# Nanobody substitutions against Trichinella MIX23

The target was protein MIX23 from Trichinella, possibly a single domain of it.

Target sequence: MDAPKFSENLPCRDYLEFTEALEKMRQIDNKIIFELNMTIPTNSFSQNMDLSERCKGLYQKLRNAYDIRQAAIVKCIGESQTSILKYKSEMKELKDLDAVKLKKKLRSEEAKLKSLQSELNVEEVFYERCRNVYKPESAHF

Starting nanobody (VHH), numbered sequentially rather than by an antibody scheme: QVQLQESGGGLVQPGGSLRLSCAASGTTGIIYLMGWYRQAPGKERELVASILISGRPRYAESVEGRFTISRDNVKNTLYLQMNSLKPEDTAMYYCRDFSFDSWGQGTQVTVSS

Computed backbone of the complex, before any changes:
């Protein structure tokens, strides 16, 4: 099963594609977390080295994926903040006719920024769920 | 155009402690994520720790329990408290702002007996 790939160079210019990829990856993460919960008994955790190493490997993949997505969202937030400042500066210099177009761009970017901030909070929730399912101390059994 | 200035590096014996600081200036927006990287001679630069504006940290497995990352959002300053230092912690340490892709010049940490 191929998970959606997330490039650290994925530009925020295609915002809908970006957020759809995040949602797809989160759905895959939920399935992996559910599988981990169903395969790791609390008091009878297997001494089988293969199973323990597989669980540790899955946890590390999830953790790495969350780190990559967090960095990508934060970078998109930075780009959005830069664009907002640029539009505000340009509006101070424009005559009335061109200000309407810039106001639309500014409002669109502010809405995008608010959505990205929400995506960052969602990523924190997903990361904490991963940590709670398989804590490093629990991996020692 | 965010500018980052690290300080606090130096020479220390194994088991010792150091506190790194990184002051951010020139920001025109909110820096949501900051972190510390390190690069030892002949190795690739690696993420050591990062911290969100909310104060939630993340650590590389090799430093968890020994290093503590923190930030002061009023001063825009990032810290790394490094305890129980080992020779393998010897590296150039770099501060990074993930929001605007800024890097510091680095501060050397050397752990040697």
């Amino acid at each position: 099963m191929d998970a959606p790939k997330f490039s650290e160079n994925l530009p925020c210019r295609d915002y809908l594609e970006f957020t759809e990829a995040l949602e797809k990856m989160r759905q895959i993460d939920n399935k992996i977390i559910f599988e981990l919960n169903m395969t790791i008994p609390t008091n009878s955790f297997s001494q089988n080295m293969d199973l323990s190493e597989r669980c540790k490997g899955l946890y590390q993949k999830l953790r790495n994926a969350y780190d990559i997505r967090q960095a990508a969202i934060v970078k998109c937030i930075g780009e959005s903040q830069t664009s907002i400042l640029k539009y505000k500066s340009e509006m101070k210099e424009l005559k009335d006719l061109d200000a309407v177009k810039l106001k639309k761009k500014l409002r669109s970017e502010e809405a995008k920024l608010k959505s990205l901030q929400s995506e960052l909070n969602v990523e924190e929730v997903f990361y904490e769920r991963c940590r709670n399912v398989y804590k490093p101390e629990s991996a020692h059994f | 155009q965010v500018q980052l200035q690290e300080s606090g590096g130096g020479l220390v014996q194994p088991g010792g402690s150091l506190r790194l600081s990184c002051a951010a200036s020139g920001t025109t927006g909110i820096i949501y994520l900051m972190g510390w990287y390190r690069q030892a001679p002949g190795k690739e630069r690696e993420l050591v720790a990062s911290i969100l504006i909310s104060g939630r940290p993340r650590y590389a497995e090799s430093v968890e329990g020994r290093f503590t990352i923190s930030r002061d959002n009023v001063k825009n300053t990032l810290y790394l408290q490094m305890n129980s230092l080992k020779p393998e912690d010897t590296a150039m340490y770099y501060c990074r702002d993930f929001s605007f892709d800024s890097w510091g010049q680095g501060t050397q940490v050397t752990v040697s007996s």

All structures and outcomes described here were predicted computationally, not measured by experiment.

## Design 1

G29->Q + L52->W + R58->L was strongly disfavored by the calculation. In the starting binder, G29 in CDR1 only grazed target Q81. In CDR2, L52 lay against target Q70, L120 and E124, while R58 formed a salt bridge with target D67, hydrogen-bonded to Q70 and rested on Y127. The variant could not be placed reliably, perhaps because leucine cannot pair with an acid or because tryptophan was too bulky. The starting sequence remained the parent.

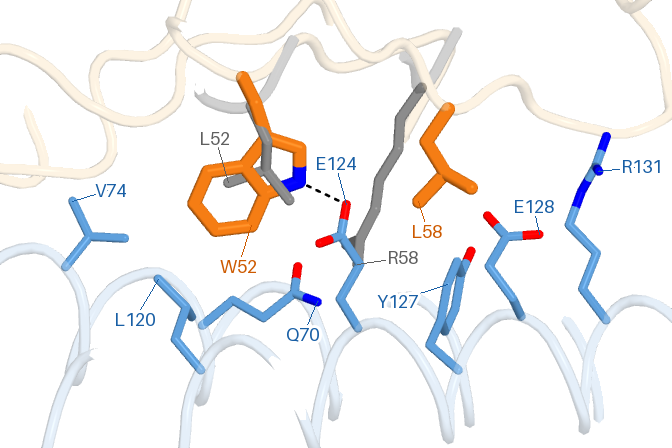
L52->W and R58->L near target Q70, L120, E124 and Y127, with old side chains in gray, new ones in orange and target residues in blue. Here and below, any dashes link polar atoms that lie close in one sampled model; the text counts only contacts that most of the models share.

## Design 2

With I30->V + S54->N + S99->G, predicted affinity rose, and this became the parent sequence. Binder S54 had scarcely reached target E124, whereas the longer asparagine hydrogen-bonded to it. Binder position 30 kept its hydrogen bond to target Q81, which came from the backbone. G99 in CDR3, like the serine before it, only skimmed the target around V74, K75 and G78. Elsewhere, binder R58 lost its hydrogen bond to target Q70. The new bond to E124 may have helped, but no substitution was tested alone.

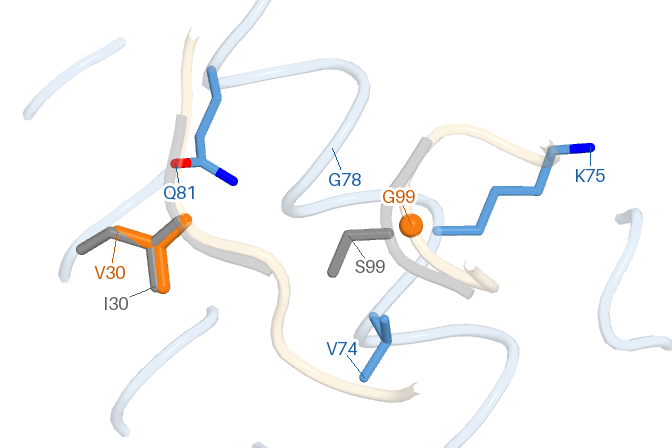
S99->G and I30->V beside target V74, K75, G78 and Q81.

## Design 3

R58->F + Y59->R + F100->K was far less likely to bind, by the model, and was dropped. In the parent, R58 paired with target D67 and leaned on Y66, the Y59 backbone hydrogen-bonded to target R63, and F100 covered target G78 and Q81. No dependable binding mode emerged. Plausible costs were the removal of the salt bridge, an added positive charge near target R63, and the loss of a flat ring over the target's glycine.

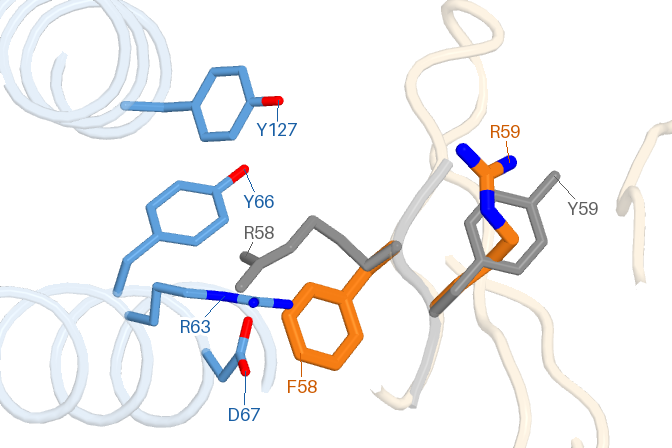
R58->F and Y59->R overlaid on the parent's pose, with target R63, Y66, D67 and Y127.

## Design 4

Predicted affinity fell sharply with V30->Y + G99->W, so the parent was kept. Binder V30 had bonded to target Q81 through its backbone, and G99 had lain lightly along the target helix from V74 to E79. The variant's position was uncertain, but there may have been too little room for large rings where the binder's main chain approached the helix.

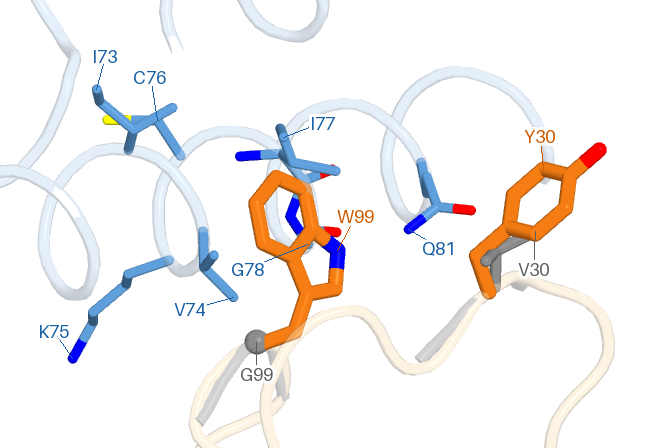
G99->W and V30->Y superimposed on the parent's pose, alongside target V74, K75, I77, G78 and Q81.

## Design 5

T28->S + L33->F + G99->S was much inferior by the score and was not carried forward. In the parent's CDR1, T28 rested on target L85, and L33 on target Q70 and V74. The model found no convincing complex. Serine at 99 had been accommodated in the starting binder, so suspicion fell more on the methyl group lost at 28 or the larger ring at 33.

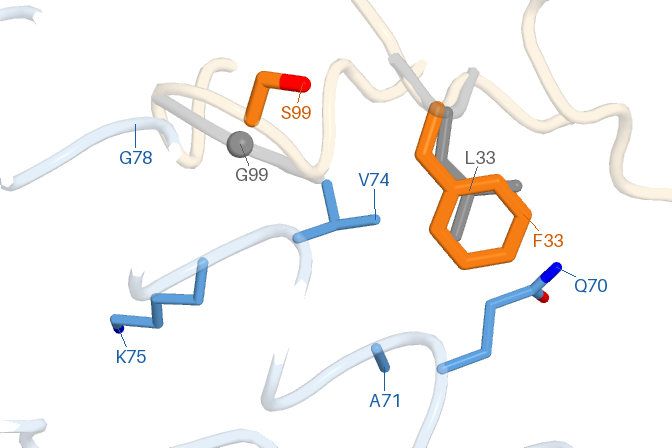
L33->F and G99->S placed on the parent's pose, near target Q70, A71, V74 and K75.

## Design 6

L52->N + F98->Y was favored by the calculation and became the new parent sequence. Binder L52 had sat against target L120 and E124, and asparagine instead hydrogen-bonded to target Q70 and E124. An amide can both donate and accept hydrogen bonds, which probably suited this polar spot. Binder Y98, like the phenylalanine, made only glancing contact with target A71, V74 and K75.

Binder N54 also lost its bond to target E124, and binder R58 settled against target R63. The contacts pointed to position 52, although its effect was not separated from that of 98.

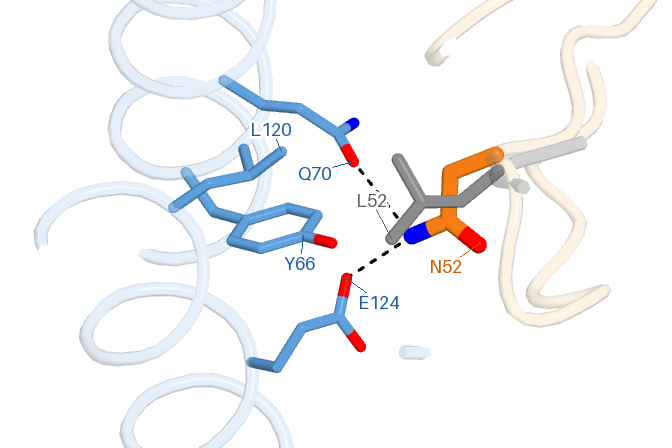
L52->N among target Y66, Q70, L120 and E124.

## Design 7

V30->A + Y32->F + Y98->L lowered predicted affinity greatly and was discarded. Binder Y32 had laid its ring on the target's hydrophobic V74, I77 and L120 while hydrogen-bonding to Q117. No reliable structure was obtained for the variant. The missing hydroxyl at 32 was a reasonable suspect, since binder V30 had bonded through its backbone and Y98 had hardly met the target.

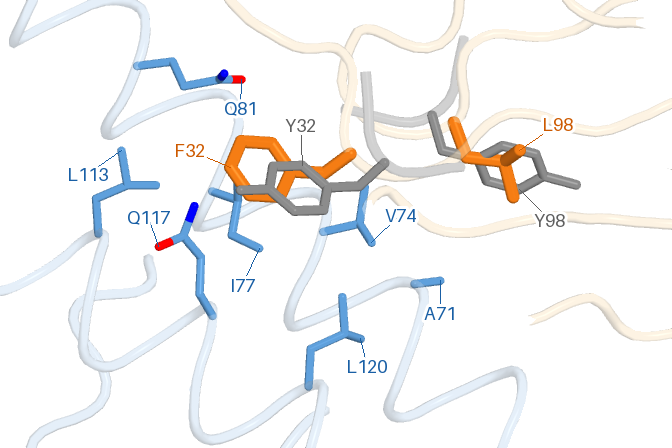
Y32->F and Y98->L with target A71, V74, I77, Q117 and L120.

## Design 8

By the model, Y32->S + L33->I + D101->Q was much less likely to bind, and the parent stood. The variant had no well-defined placement. Serine was probably too small to replace binder Y32 on target V74, I77 and L120, and neutral glutamine could not reproduce the salt bridge from binder D101 to target K75. Isoleucine also reshaped the side chain that had met target Q70 and V74.

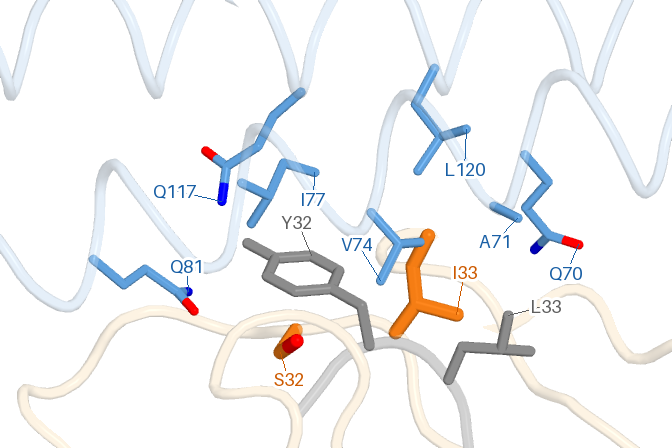
Y32->S and L33->I next to target Q70, V74, I77, Q117 and L120.

## Design 9

L33->I + Y59->R + F100->K was heavily disfavored by the calculation and was set aside. Binder I33 still lay against target Q70 and V74. Binder Y59 had brushed target R63, but arginine found no stable partner. K100 hydrogen-bonded to target Q81, replacing the ring that had covered G78 and Q81, and binder R58 no longer rested on target R63. The lost packing may have outweighed the new hydrogen bond, as exposed polar groups bond just as readily to water.

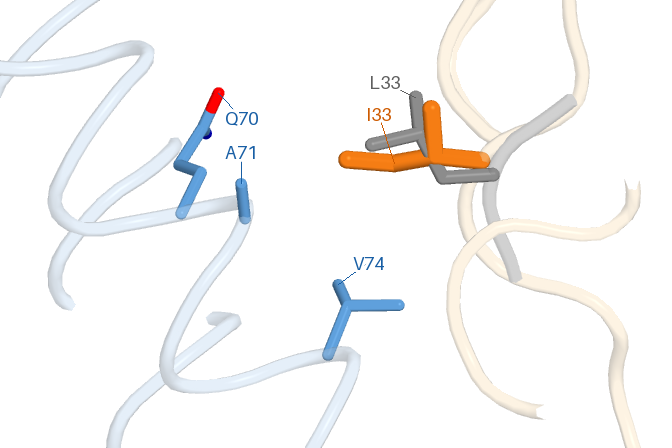
L33->I facing target Q70, A71 and V74.

## Design 10

Y32->N + R56->Y brought a large fall in predicted affinity, leaving the parent in place. Binder R56 had formed salt bridges with target E124 and E128 and lain on Y127, despite the nearby positive charge of target R131. The model could not settle on a complex. Tyrosine lacks the charge to complement those glutamates, and asparagine at 32 lacks a ring for the target's hydrophobic patch, so either could have been responsible.

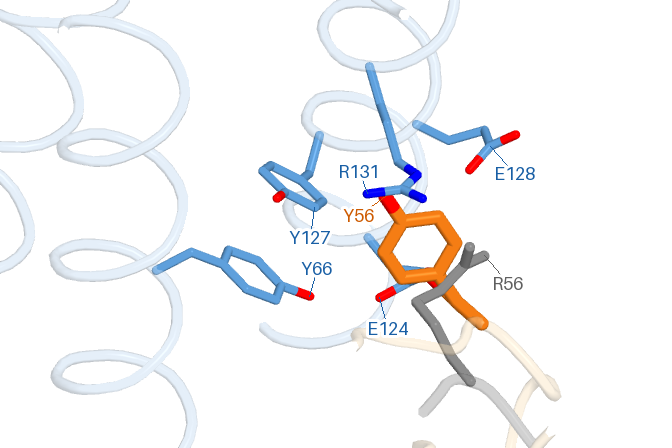
R56->Y near target E124, Y127, E128 and R131.

## Design 11

By the score, Y32->W + N52->R + G99->M was far inferior, and it was not kept. Each substitution enlarged a binder residue: Y32 on the hydrophobic patch, N52 between target Q70 and E124, and G99 beside the target helix. Crowding was a plausible cause, though there was no trustworthy structure to confirm it.

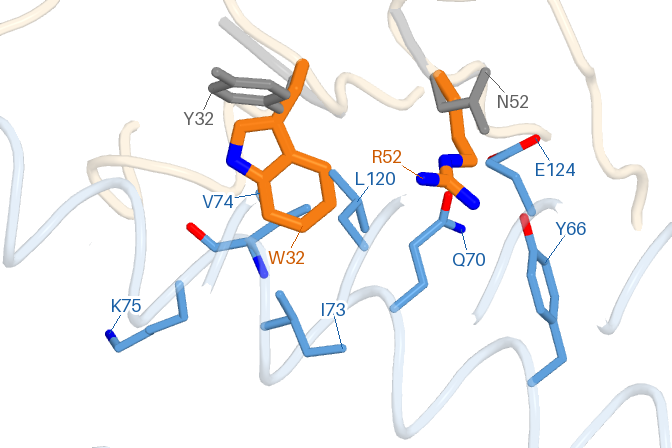
Y32->W and N52->R mapped onto the parent's pose, with target Q70, V74, L120 and E124.

## Design 12

N52->S + R58->D made binding much less likely, by the model, and the parent was retained. Serine at 52 lost the hydrogen bonds to target Q70 and E124, presumably for lack of reach. Binder R58 had paired with target D67 while sitting near the like-charged R63. Aspartate reversed this, pairing with R63 but facing the negative D67. The binder's Y59 backbone also regained its bond to target R63, yet the new contacts apparently did not make up for the losses.

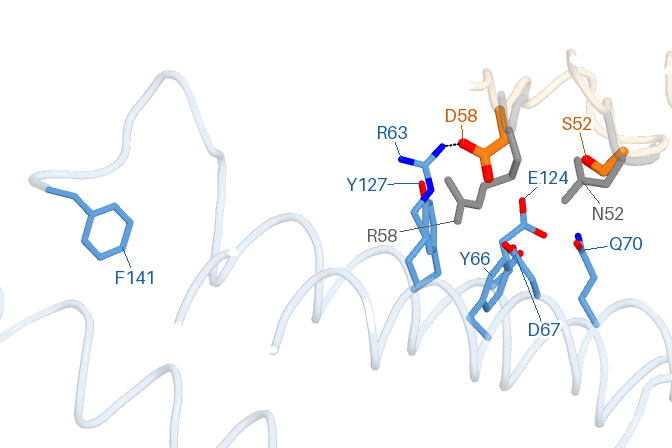
R58->D and N52->S with target R63, D67, Q70 and E124.

## Design 13

N52->Q + Y98->L was strongly disfavored by the calculation, and the parent stayed. Glutamine at 52 kept the hydrogen bond to target E124 but not the one to Q70, suggesting that the longer amide fitted less well. Binder L98 remained marginal, near target V74 and K75. At target R63, the backbone bond from binder Y59 returned and the packing of binder R58 was lost. Y98->L had also appeared in design 7, so it may have carried a cost that its sparse contacts did not explain.

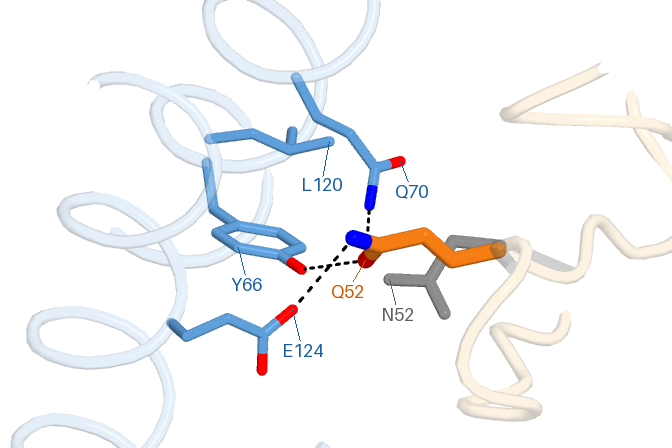
N52->Q beside target Y66, Q70, L120 and E124.

## Design 14

With T28->Y + L33->W + G99->D, predicted affinity dropped steeply, and the design was not adopted. Binder T28 had contacted target L85, L33 had fitted against target Q70 and V74, and G99 had just reached target V74, K75, G78 and E79. No credible arrangement was found. The rings may have been too large, and aspartate may have crowded the helix or been repelled by target E79.

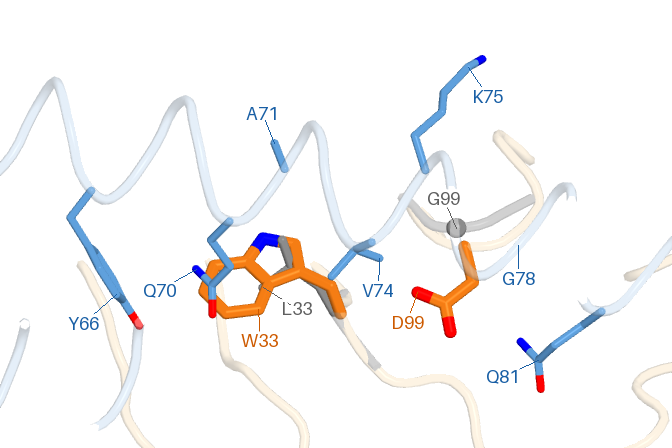
L33->W and G99->D overlaid on the parent's pose, near target Q70, V74, K75 and G78.

## Design 15

N52->H + R56->Q + F100->D was greatly inferior by the score and did not replace the parent. Binder N52 had bonded to target Q70 and E124, R56 had paired with target E124 and E128, and F100 had covered target G78 and Q81. The variant could not be positioned with confidence, possibly because the substitutions disturbed hydrogen bonding, charge pairing and packing at once.

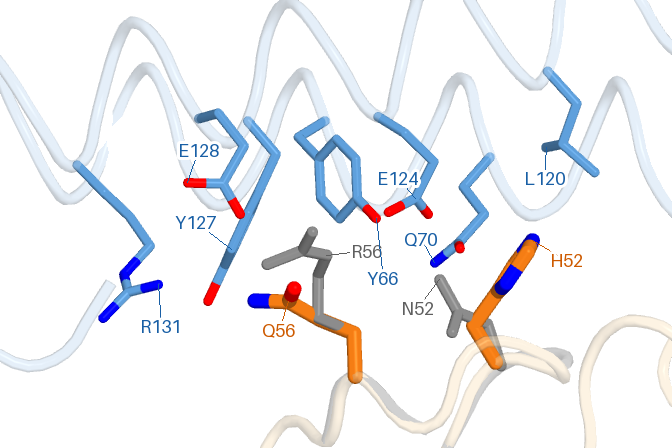
R56->Q and N52->H superimposed on the parent's pose, with target Q70, E124, Y127 and E128.

## Final sequence

Design 6 was the best overall, carrying I30->V + L52->N + S54->N + F98->Y + S99->G. It was far superior to the start by the score, and its interface was predicted with moderate confidence.

Final sequence: QVQLQESGGGLVQPGGSLRLSCAASGTTGVIYLMGWYRQAPGKERELVASININGRPRYAESVEGRFTISRDNVKNTLYLQMNSLKPEDTAMYYCRDYGFDSWGQGTQVTVSS

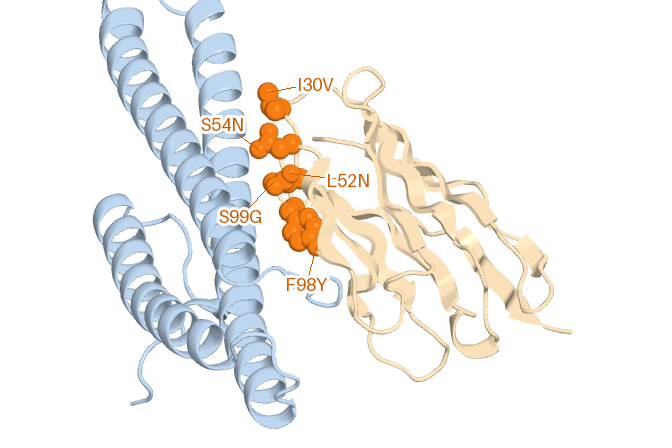
The whole final complex, with the target in pale blue, the binder in pale orange and side chains that differ from the start as orange spheres.

## What the predictions favored

Substitutions always came in groups, so preferences at single positions were inferred. In CDR1, the predictions favored a ring with a hydroxyl at 32, where tyrosine covered target V74, I77 and L120 and bonded to Q117. Modestly sized residues surrounded it: T28 on target L85, V30 with its backbone bonded to target Q81, and L33 on target Q70 and V74.

In CDR2, they favored a short amide at 52, bridging target Q70 and E124, and arginines at 56 for target E124 and E128 and at 58 for target D67. In CDR3, they favored an aromatic ring at 100 over target G78 and Q81 and an acid at 101 for target K75, with tyrosine at 98 and glycine at 99 at the margin.

The changes to avoid, by the model, were large side chains at binder positions 28, 30, 33 and 99, replacement of Y32 or N52, a charge at 100, and removal or reversal of the charges at 56, 58 and 101.